Engineer: The target is ribosome-binding factor A from bacteria, and the binder is an 80-residue minibinder.
Target sequence: MRFKRSEKVGDLIREEVSQILIRELKDPRIGFITITRVAVSDDLRAAKIYYSVFGGEREKEESFKGLESAKGYIKRELGRRVRLKYMPDITFVFDDSLEYSSHIEELLRGIKEKDGDG
Starting binder sequence: GKRKEIRKLRKKAFKIAKKLYKRAKERGDKFGKKKAKRYWEYINRFYNEQYNQALRAERQGDYDDAIRFLRKILEFLRRQ

Backbone model:
Amino acid sequence: MRFKRSEKVGDLIREEVSQILIRELKDPRIGFITITRVAVSDDLRAAKIYYSVFGGEREKEESFKGLESAKGYIKRELGRRVRLKYMPDITFVFDDSLEYSSHIEELLRGIKEKDGDG
Amino acid sequence: GKRKEIRKLRKKAFKIAKKLYKRAKERGDKFGKKKAKRYWEYINRFYNEQYNQALRAERQGDYDDAIRFLRKILEFLRRQ
């Protein structure tokens, strides 16, 4: 099989959560995030929703609080949009992989970028 | 390689979008939060729609398509 069911479910959840956050959720604490990926457990019982924040540290704190406050709504909307036997437990996880890296990583890039597996 | 290019384009797009968010927020603080919010929502929607397509393409091994979607984001952001 080319794709596991958990990976397909993860892709669906990522797309639907992104739309819910952009178009339907009006919480002002959330208007500055993007969903980067979703990891679903093999048994489909848990989902980690990774997100990045366009703002700074204050927006990072506000986004987490907003996402946690909206979790029930997000789960209900996912239930309407994605047909699952069980709705997975959702955990929001901050993802800093899209930021320009830590100071150390920036120094390493200033020396010379290495070709290879990322 | 193409995976390295995808990683670079994703980071670049995020950095530029982050700058646009800060600019929209500053304008909202000075000139009216409602218009600034609508403008940012427009940017954010386009960014995430193309970003989701890029992630899907990369997952499927369609690296050229992933690069194309990411470059669409960059072109869009530069015009803002």

Analyst: Every structure and every outcome here is computed, resting on how favorably a model rates the interface, and nothing has been measured.

Engineer: The first design carries one substitution, tyrosine 21 to leucine, in the binder's helix 1. Tyr21 lies against Phe32, Phe54, Gly55 and Glu59 of the target. What happens?

Analyst: The substitution is predicted to impair binding, so the starting sequence remains the parent sequence. The model no longer places residue 21 with confidence, so no new contacts can be read. Leucine is smaller than tyrosine and has no ring, and may cover the target's two phenylalanines less well in this sequence.

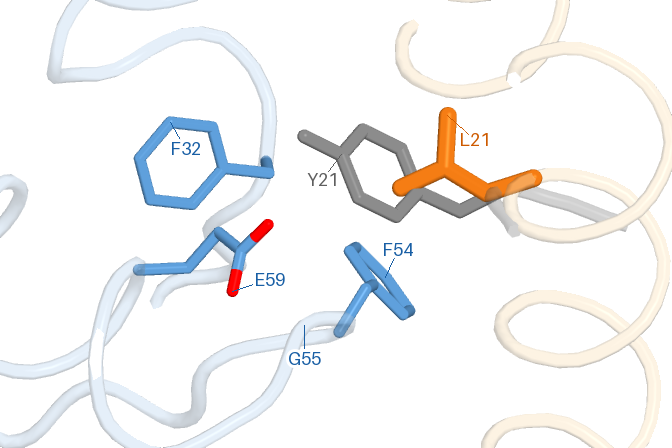
Tyrosine 21 to leucine, with the old side chain in gray, the new one in orange and target residues Phe32, Phe54, Gly55 and Glu59 in blue. Here and below, any dashes link polar atoms that lie close in one sampled model; the text counts only contacts that most of the models share.

Engineer: Next, arginine 10 to valine, also in helix 1. Arg10 makes only slight contact with the target's Leu98.

Analyst: Binding is predicted to stay about the same, and the parent sequence is unchanged. Val10 touches target Leu98 just as lightly. Elsewhere, binder Ile43 comes to rest against target Phe32 while binder Trp40 leaves target Phe54. A side chain this marginal probably has little to lose, charged or not.

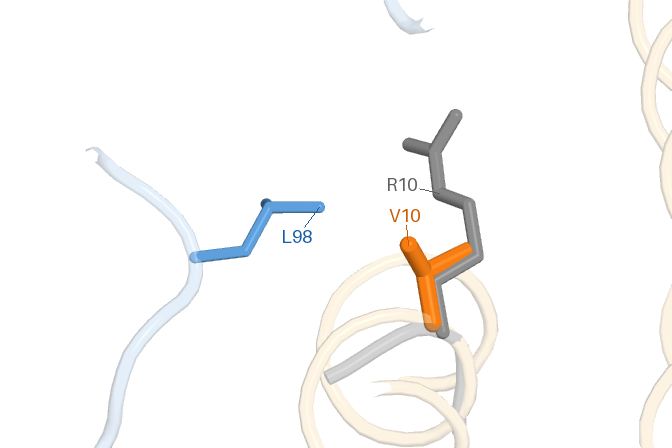
Arginine 10 to valine, beside target Leu98.

Engineer: This design has two substitutions in helix 2: tryptophan 40 to methionine and arginine 45 to glutamate. Trp40 hydrogen-bonds to the backbone of target Gly31 and covers target Phe54. Arg45 lies against target Ile22 and Arg23, with its positive charge close to that of Arg23.

Analyst: Together they are predicted to impair binding severely, and neither is kept. Neither new side chain is placed with confidence. On charge alone, Glu45 should suit target Arg23 better than arginine does, so simple electrostatics does not account for the result. The pair cannot be separated here.

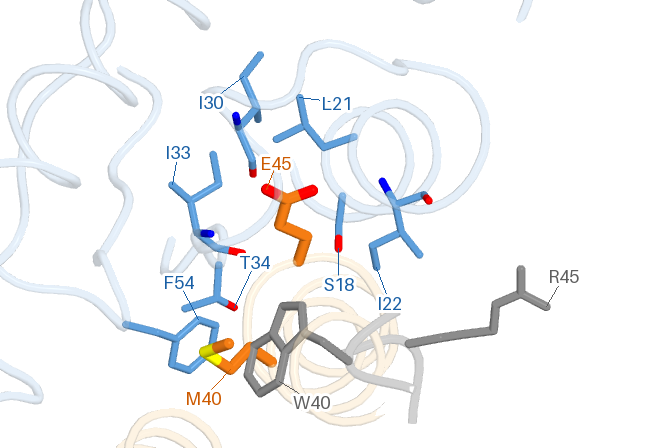
Tryptophan 40 to methionine and arginine 45 to glutamate, with target residues Ser18, Leu21, Ile22, Ile30, Ile33, Thr34 and Phe54.

Engineer: Back in helix 1, lysine 15 to asparagine comes with tyrosine 21 to phenylalanine. Lys15 has no lasting contact with the target, and Tyr21 has the contacts already described.

Analyst: This design is predicted to improve binding, and both substitutions enter the parent sequence. Asn15 hydrogen-bonds to the backbone of target Leu98 and lies against target Tyr100, which binder Lys11 now meets too. Phe21 keeps all of Tyr21's neighbors, while binder Lys18 loses a hydrogen bond to the backbone of target Gly55. The new polar contact at position 15 may help, but the two changes came together and the credit can't be divided.

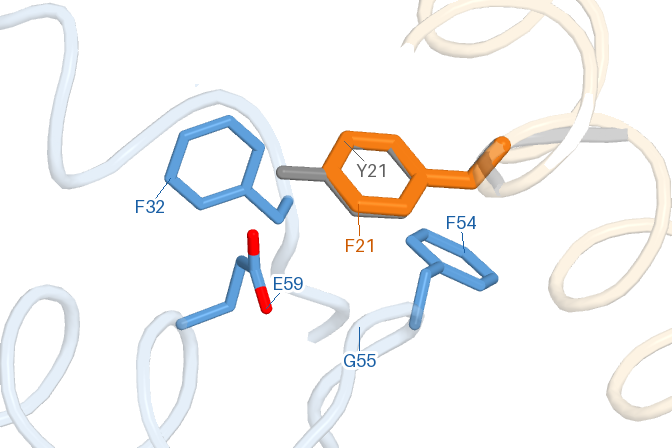
Tyrosine 21 to phenylalanine, with target residues Phe32, Phe54, Gly55 and Glu59.

Engineer: Now lysine 12 to leucine, in helix 1. Lys12 only grazes target Tyr100.

Analyst: That single substitution is predicted to improve binding, and Leu12 joins the parent sequence. Its contact with target Tyr100 is as slight as before, so the contacts don't explain the gain. Possibly a nonpolar side chain is simply more at ease than a charged one beside that aromatic residue.

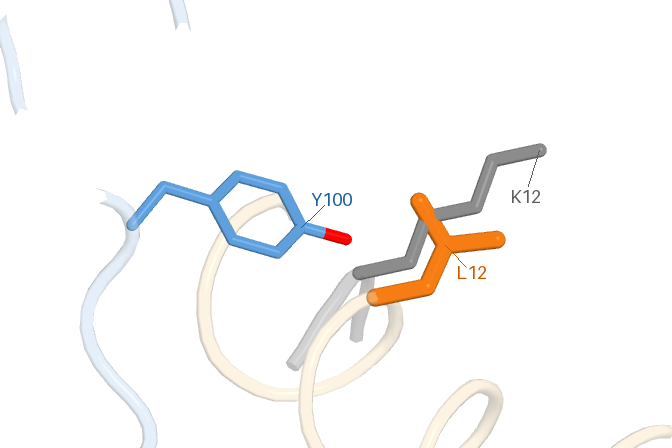
Lysine 12 to leucine, near target Tyr100.

Engineer: The next design changes both helices: lysine 18 to alanine in helix 1 and glutamate 49 to glutamine in helix 2. Lys18 lies against target Phe54 and forms a salt bridge with target Glu99. Glu49 forms one with target Arg23.

Analyst: Binding is predicted to be impaired by a wide margin, and the parent sequence stands. Ala18 still meets target Phe32 and Phe54, but Gln49 holds no lasting contact. The binder also shifts on the target, and Asn15 loses its hydrogen bond to the backbone of Leu98. Both replacements are uncharged, so both salt bridges are gone, a likely cause, though the share of each is unknown.

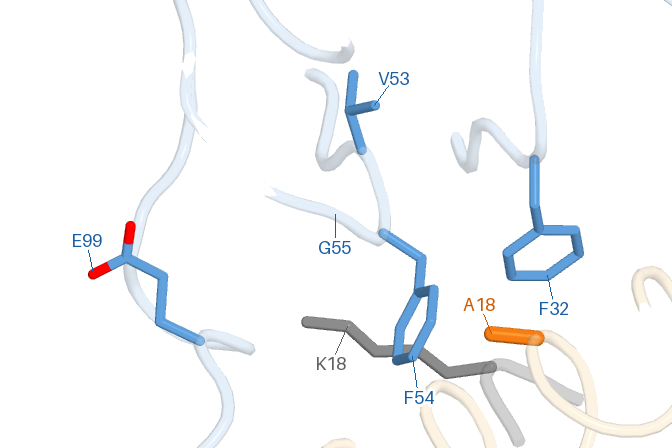
Lysine 18 to alanine, with target residues Phe32, Val53, Phe54, Gly55 and Glu99.

Engineer: What about isoleucine 16 to lysine, in helix 1? Ile16 has no stable contact with the target in this parent sequence.

Analyst: No real change in binding is predicted, and Ile16 stays. Lys16 finds no stable partner on the target either, which fits a position that tolerates a switch from nonpolar to charged.

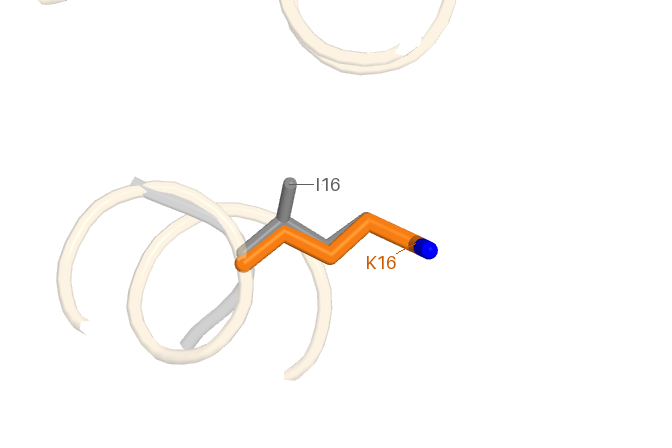
Isoleucine 16 to lysine, with no target residue close enough to be drawn.

Engineer: In helix 2, asparagine 52 to glutamine. Asn52 hydrogen-bonds to Arg14 and Ser18 of the target.

Analyst: Here the substitution is predicted to improve binding, and Gln52 is carried forward. It keeps the hydrogen bond to target Arg14, rests against target Ser18, and adds a hydrogen bond to the backbone of target Ile35. Glutamine has the same amide group on a longer side chain, which probably lets it reach more partners.

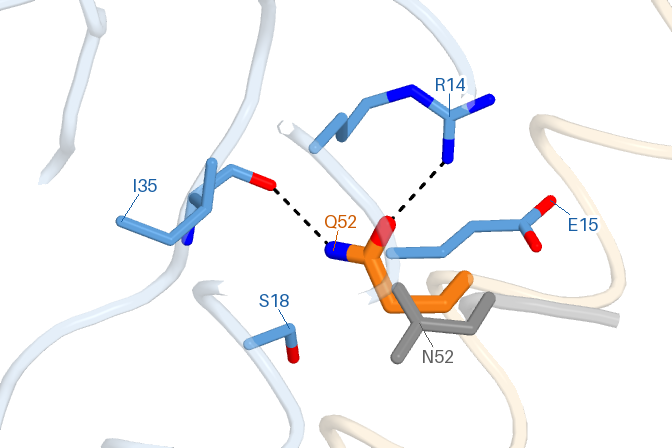
Asparagine 52 to glutamine, with target residues Arg14, Glu15, Ser18 and Ile35.

Engineer: Position 49 again, this time glutamate 49 to tyrosine alone. In the current parent sequence, Glu49 shows no stable contact with the target.

Analyst: It is predicted to impair binding, and Glu49 is retained. Tyr49 makes no stable contact either, so the contacts leave the loss unexplained. One possibility is that the negative charge matters, since Glu49 paired with the target's positive Arg23 in an earlier model.

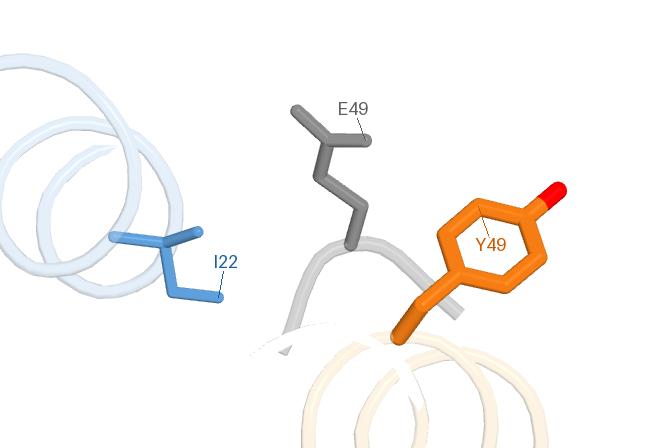
Glutamate 49 to tyrosine, near target Ile22.

Engineer: Then lysine 18 to asparagine in helix 1, together with asparagine 48 to phenylalanine in helix 2. Lys18 again has target Phe54 and its salt bridge with target Glu99. Asn48 touches target Ile22 and Thr34, with hydrogen bonds to Thr34 and to the backbone of Ile33.

Analyst: The pair is predicted to impair binding, and neither is adopted. Asn18 stays against target Phe54 and hydrogen-bonds to the backbone of target Gly55, but has no charge to offer Glu99. Phe48 lies against target Ile22 and Ile33 without any hydrogen bond, and the binder shifts. Lost polar and charged pairing is a plausible reason, with the blame shared or unknown.

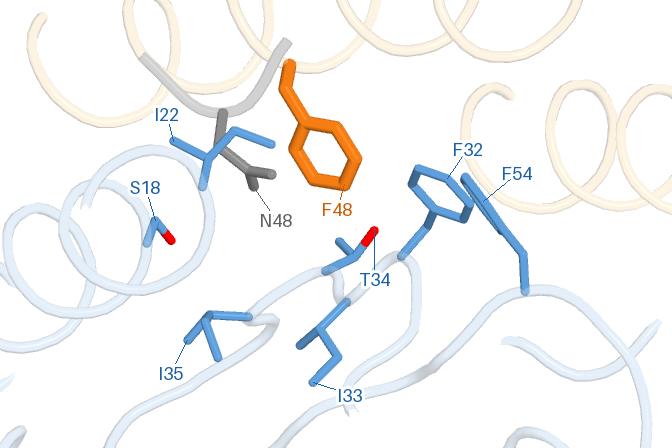
Asparagine 48 to phenylalanine, with target residues Ser18, Ile22, Phe32, Ile33, Thr34, Ile35 and Phe54.

Engineer: Tryptophan 40 to methionine returns, now with asparagine 44 to histidine, both in helix 2. Trp40 hydrogen-bonds to the backbone of target Gly31 and covers target Phe32 and Phe54. Asn44 also hydrogen-bonds to the backbone of Gly31.

Analyst: Together they are predicted to improve binding, and both join the parent sequence. Met40 keeps only target Phe32. His44 reaches target Phe32, Ile33 and Phe54, and hydrogen-bonds to the backbone of Ile33. Histidine can offer both a ring and a polar group, which may suit this mixed patch, but no design isolates it from Met40.

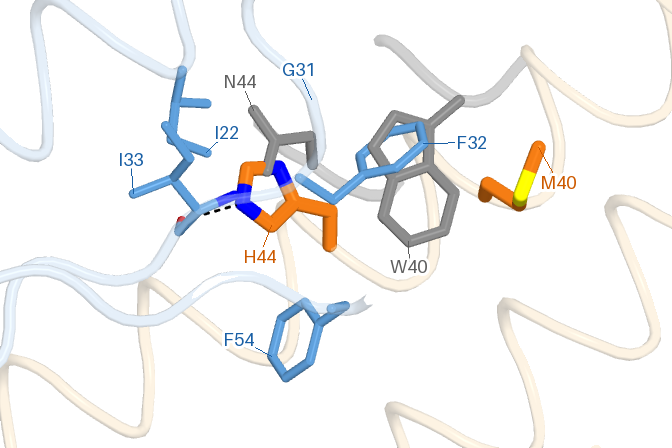
Tryptophan 40 to methionine and asparagine 44 to histidine, with target residues Ile22, Gly31, Phe32, Ile33 and Phe54.

Engineer: Two in helix 1: lysine 8 to isoleucine and phenylalanine 21 to isoleucine. Lys8 makes slight contact with target Tyr100, and Phe21 covers target Phe32 and Phe54.

Analyst: Binding is predicted to hold steady, and the parent sequence keeps Lys8 and Phe21. Ile8 has no stable contact, while Ile21 still covers both target phenylalanines. A nonpolar side chain without a ring seems tolerable at 21 in this background, unless the two changes offset each other.

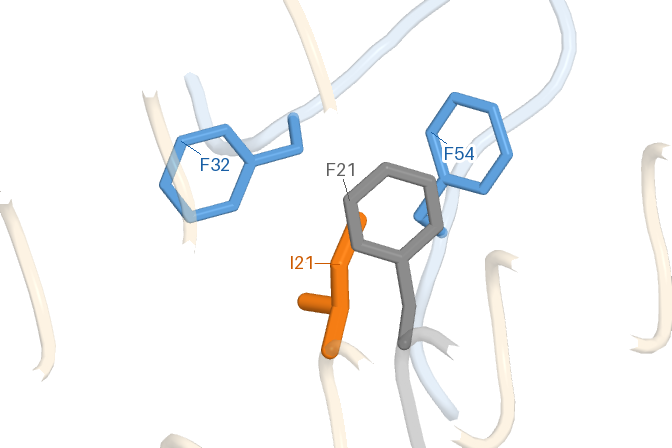
Phenylalanine 21 to isoleucine, with target residues Phe32 and Phe54.

Engineer: Phenylalanine 14 to tyrosine, in helix 1. Phe14 nestles among Ser52, Val53, Phe54 and Leu98 of the target.

Analyst: About the same binding is predicted, so Phe14 remains. Tyr14 still meets target Ser52, Phe54 and Leu98, and adds hydrogen bonds to Glu99 and to the backbone of Val53. Binder Lys18, however, loses its contact with target Phe54. The retained aromatic ring may be why the change is tolerated.

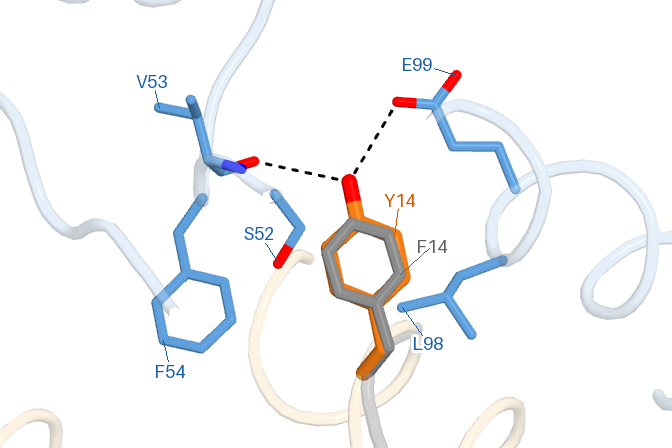
Phenylalanine 14 to tyrosine, with target residues Ser52, Val53, Phe54, Leu98 and Glu99.

Engineer: Position 14 again: phenylalanine 14 to isoleucine, with histidine 44 to leucine in helix 2. Phe14 and His44 start from the contacts already given.

Analyst: The prediction is a large loss of binding, and both substitutions are dropped. Neither new side chain is placed with confidence. Both replacements give up an aromatic ring, which may be costly here, but the pair doesn't show which loss matters more.

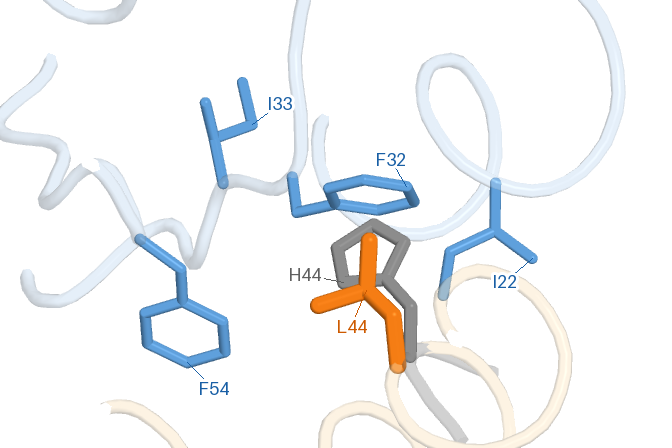
Histidine 44 to leucine, with target residues Ile22, Phe32, Ile33 and Phe54.

Engineer: Lysine 22 to glutamine, in helix 1. Lys22 has no stable contact with the target.

Analyst: Binding is predicted to be essentially unchanged, and Lys22 stays. Gln22 has no stable contact either, though binder Phe14 now meets target Glu99. The positive charge at 22 seems to matter little.

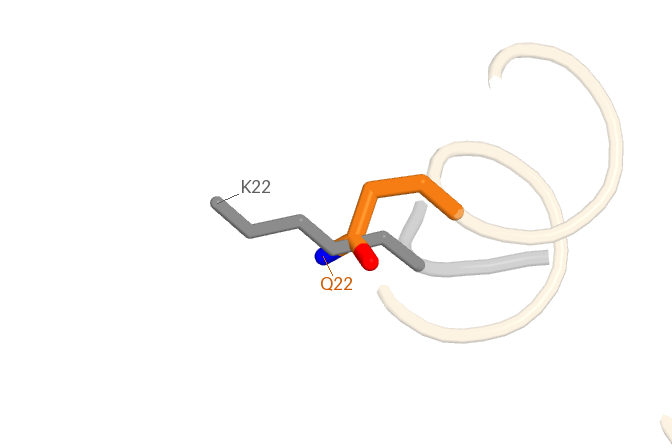
Lysine 22 to glutamine, with no target residue close enough to be drawn.

Engineer: And phenylalanine 14 to glycine, by itself? The old residue has the same four target neighbors.

Analyst: This is predicted to impair binding drastically, and Phe14 is kept. Gly14 makes no stable contact with the target. With no side chain beyond a hydrogen, it probably leaves the space among those neighbors empty.

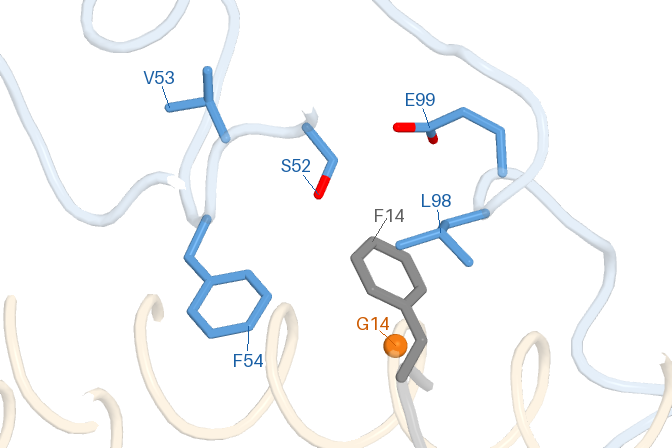
Phenylalanine 14 to glycine, with target residues Ser52, Val53, Phe54, Leu98 and Glu99.

Engineer: Which sequence stands at the end, and what does this target want from a binder?

Analyst: The overall best is the parent sequence carrying Leu12, Asn15, Phe21, Met40, His44 and Gln52, predicted to bind far better than the starting sequence.
Final binder sequence: GKRKEIRKLRKLAFNIAKKLFKRAKERGDKFGKKKAKRYMEYIHRFYNEQYQQALRAERQGDYDDAIRFLRKILEFLRRQ

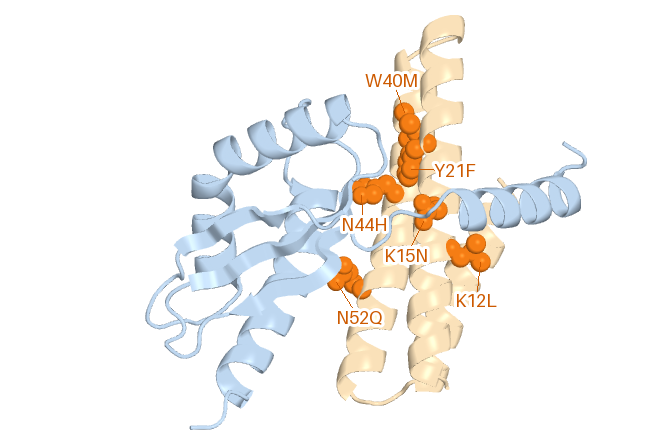
The whole final complex, with the target in pale blue, the binder in pale orange and the side chains that differ from the start as orange spheres.

Analyst: The predictions favor an aromatic side chain at binder position 14, against target Val53, Phe54 and Leu98: phenylalanine and tyrosine do equally well, and glycine is to be avoided. Position 21 wants a nonpolar side chain over target Phe32 and Phe54. Phenylalanine serves, and isoleucine appears tolerated, though leucine did worse in the starting sequence.

Around the rim, keep Lys18 for target Glu99 and Glu49 near target Arg23. Tyrosine at 49 is unfavorable even alone, while the evidence at 18 comes only from paired changes. Glutamine at 52 is favored for its hydrogen bonds, and leucine at 12 is favored for reasons the contacts leave open. Asn15, Met40 and His44 belong to winning pairs, so their separate worth is uncertain. Arg45 is best left alone, since the one design with glutamate there fared badly, though it also changed Trp40. Positions 10, 16 and 22 carry little of the interface and look free to vary.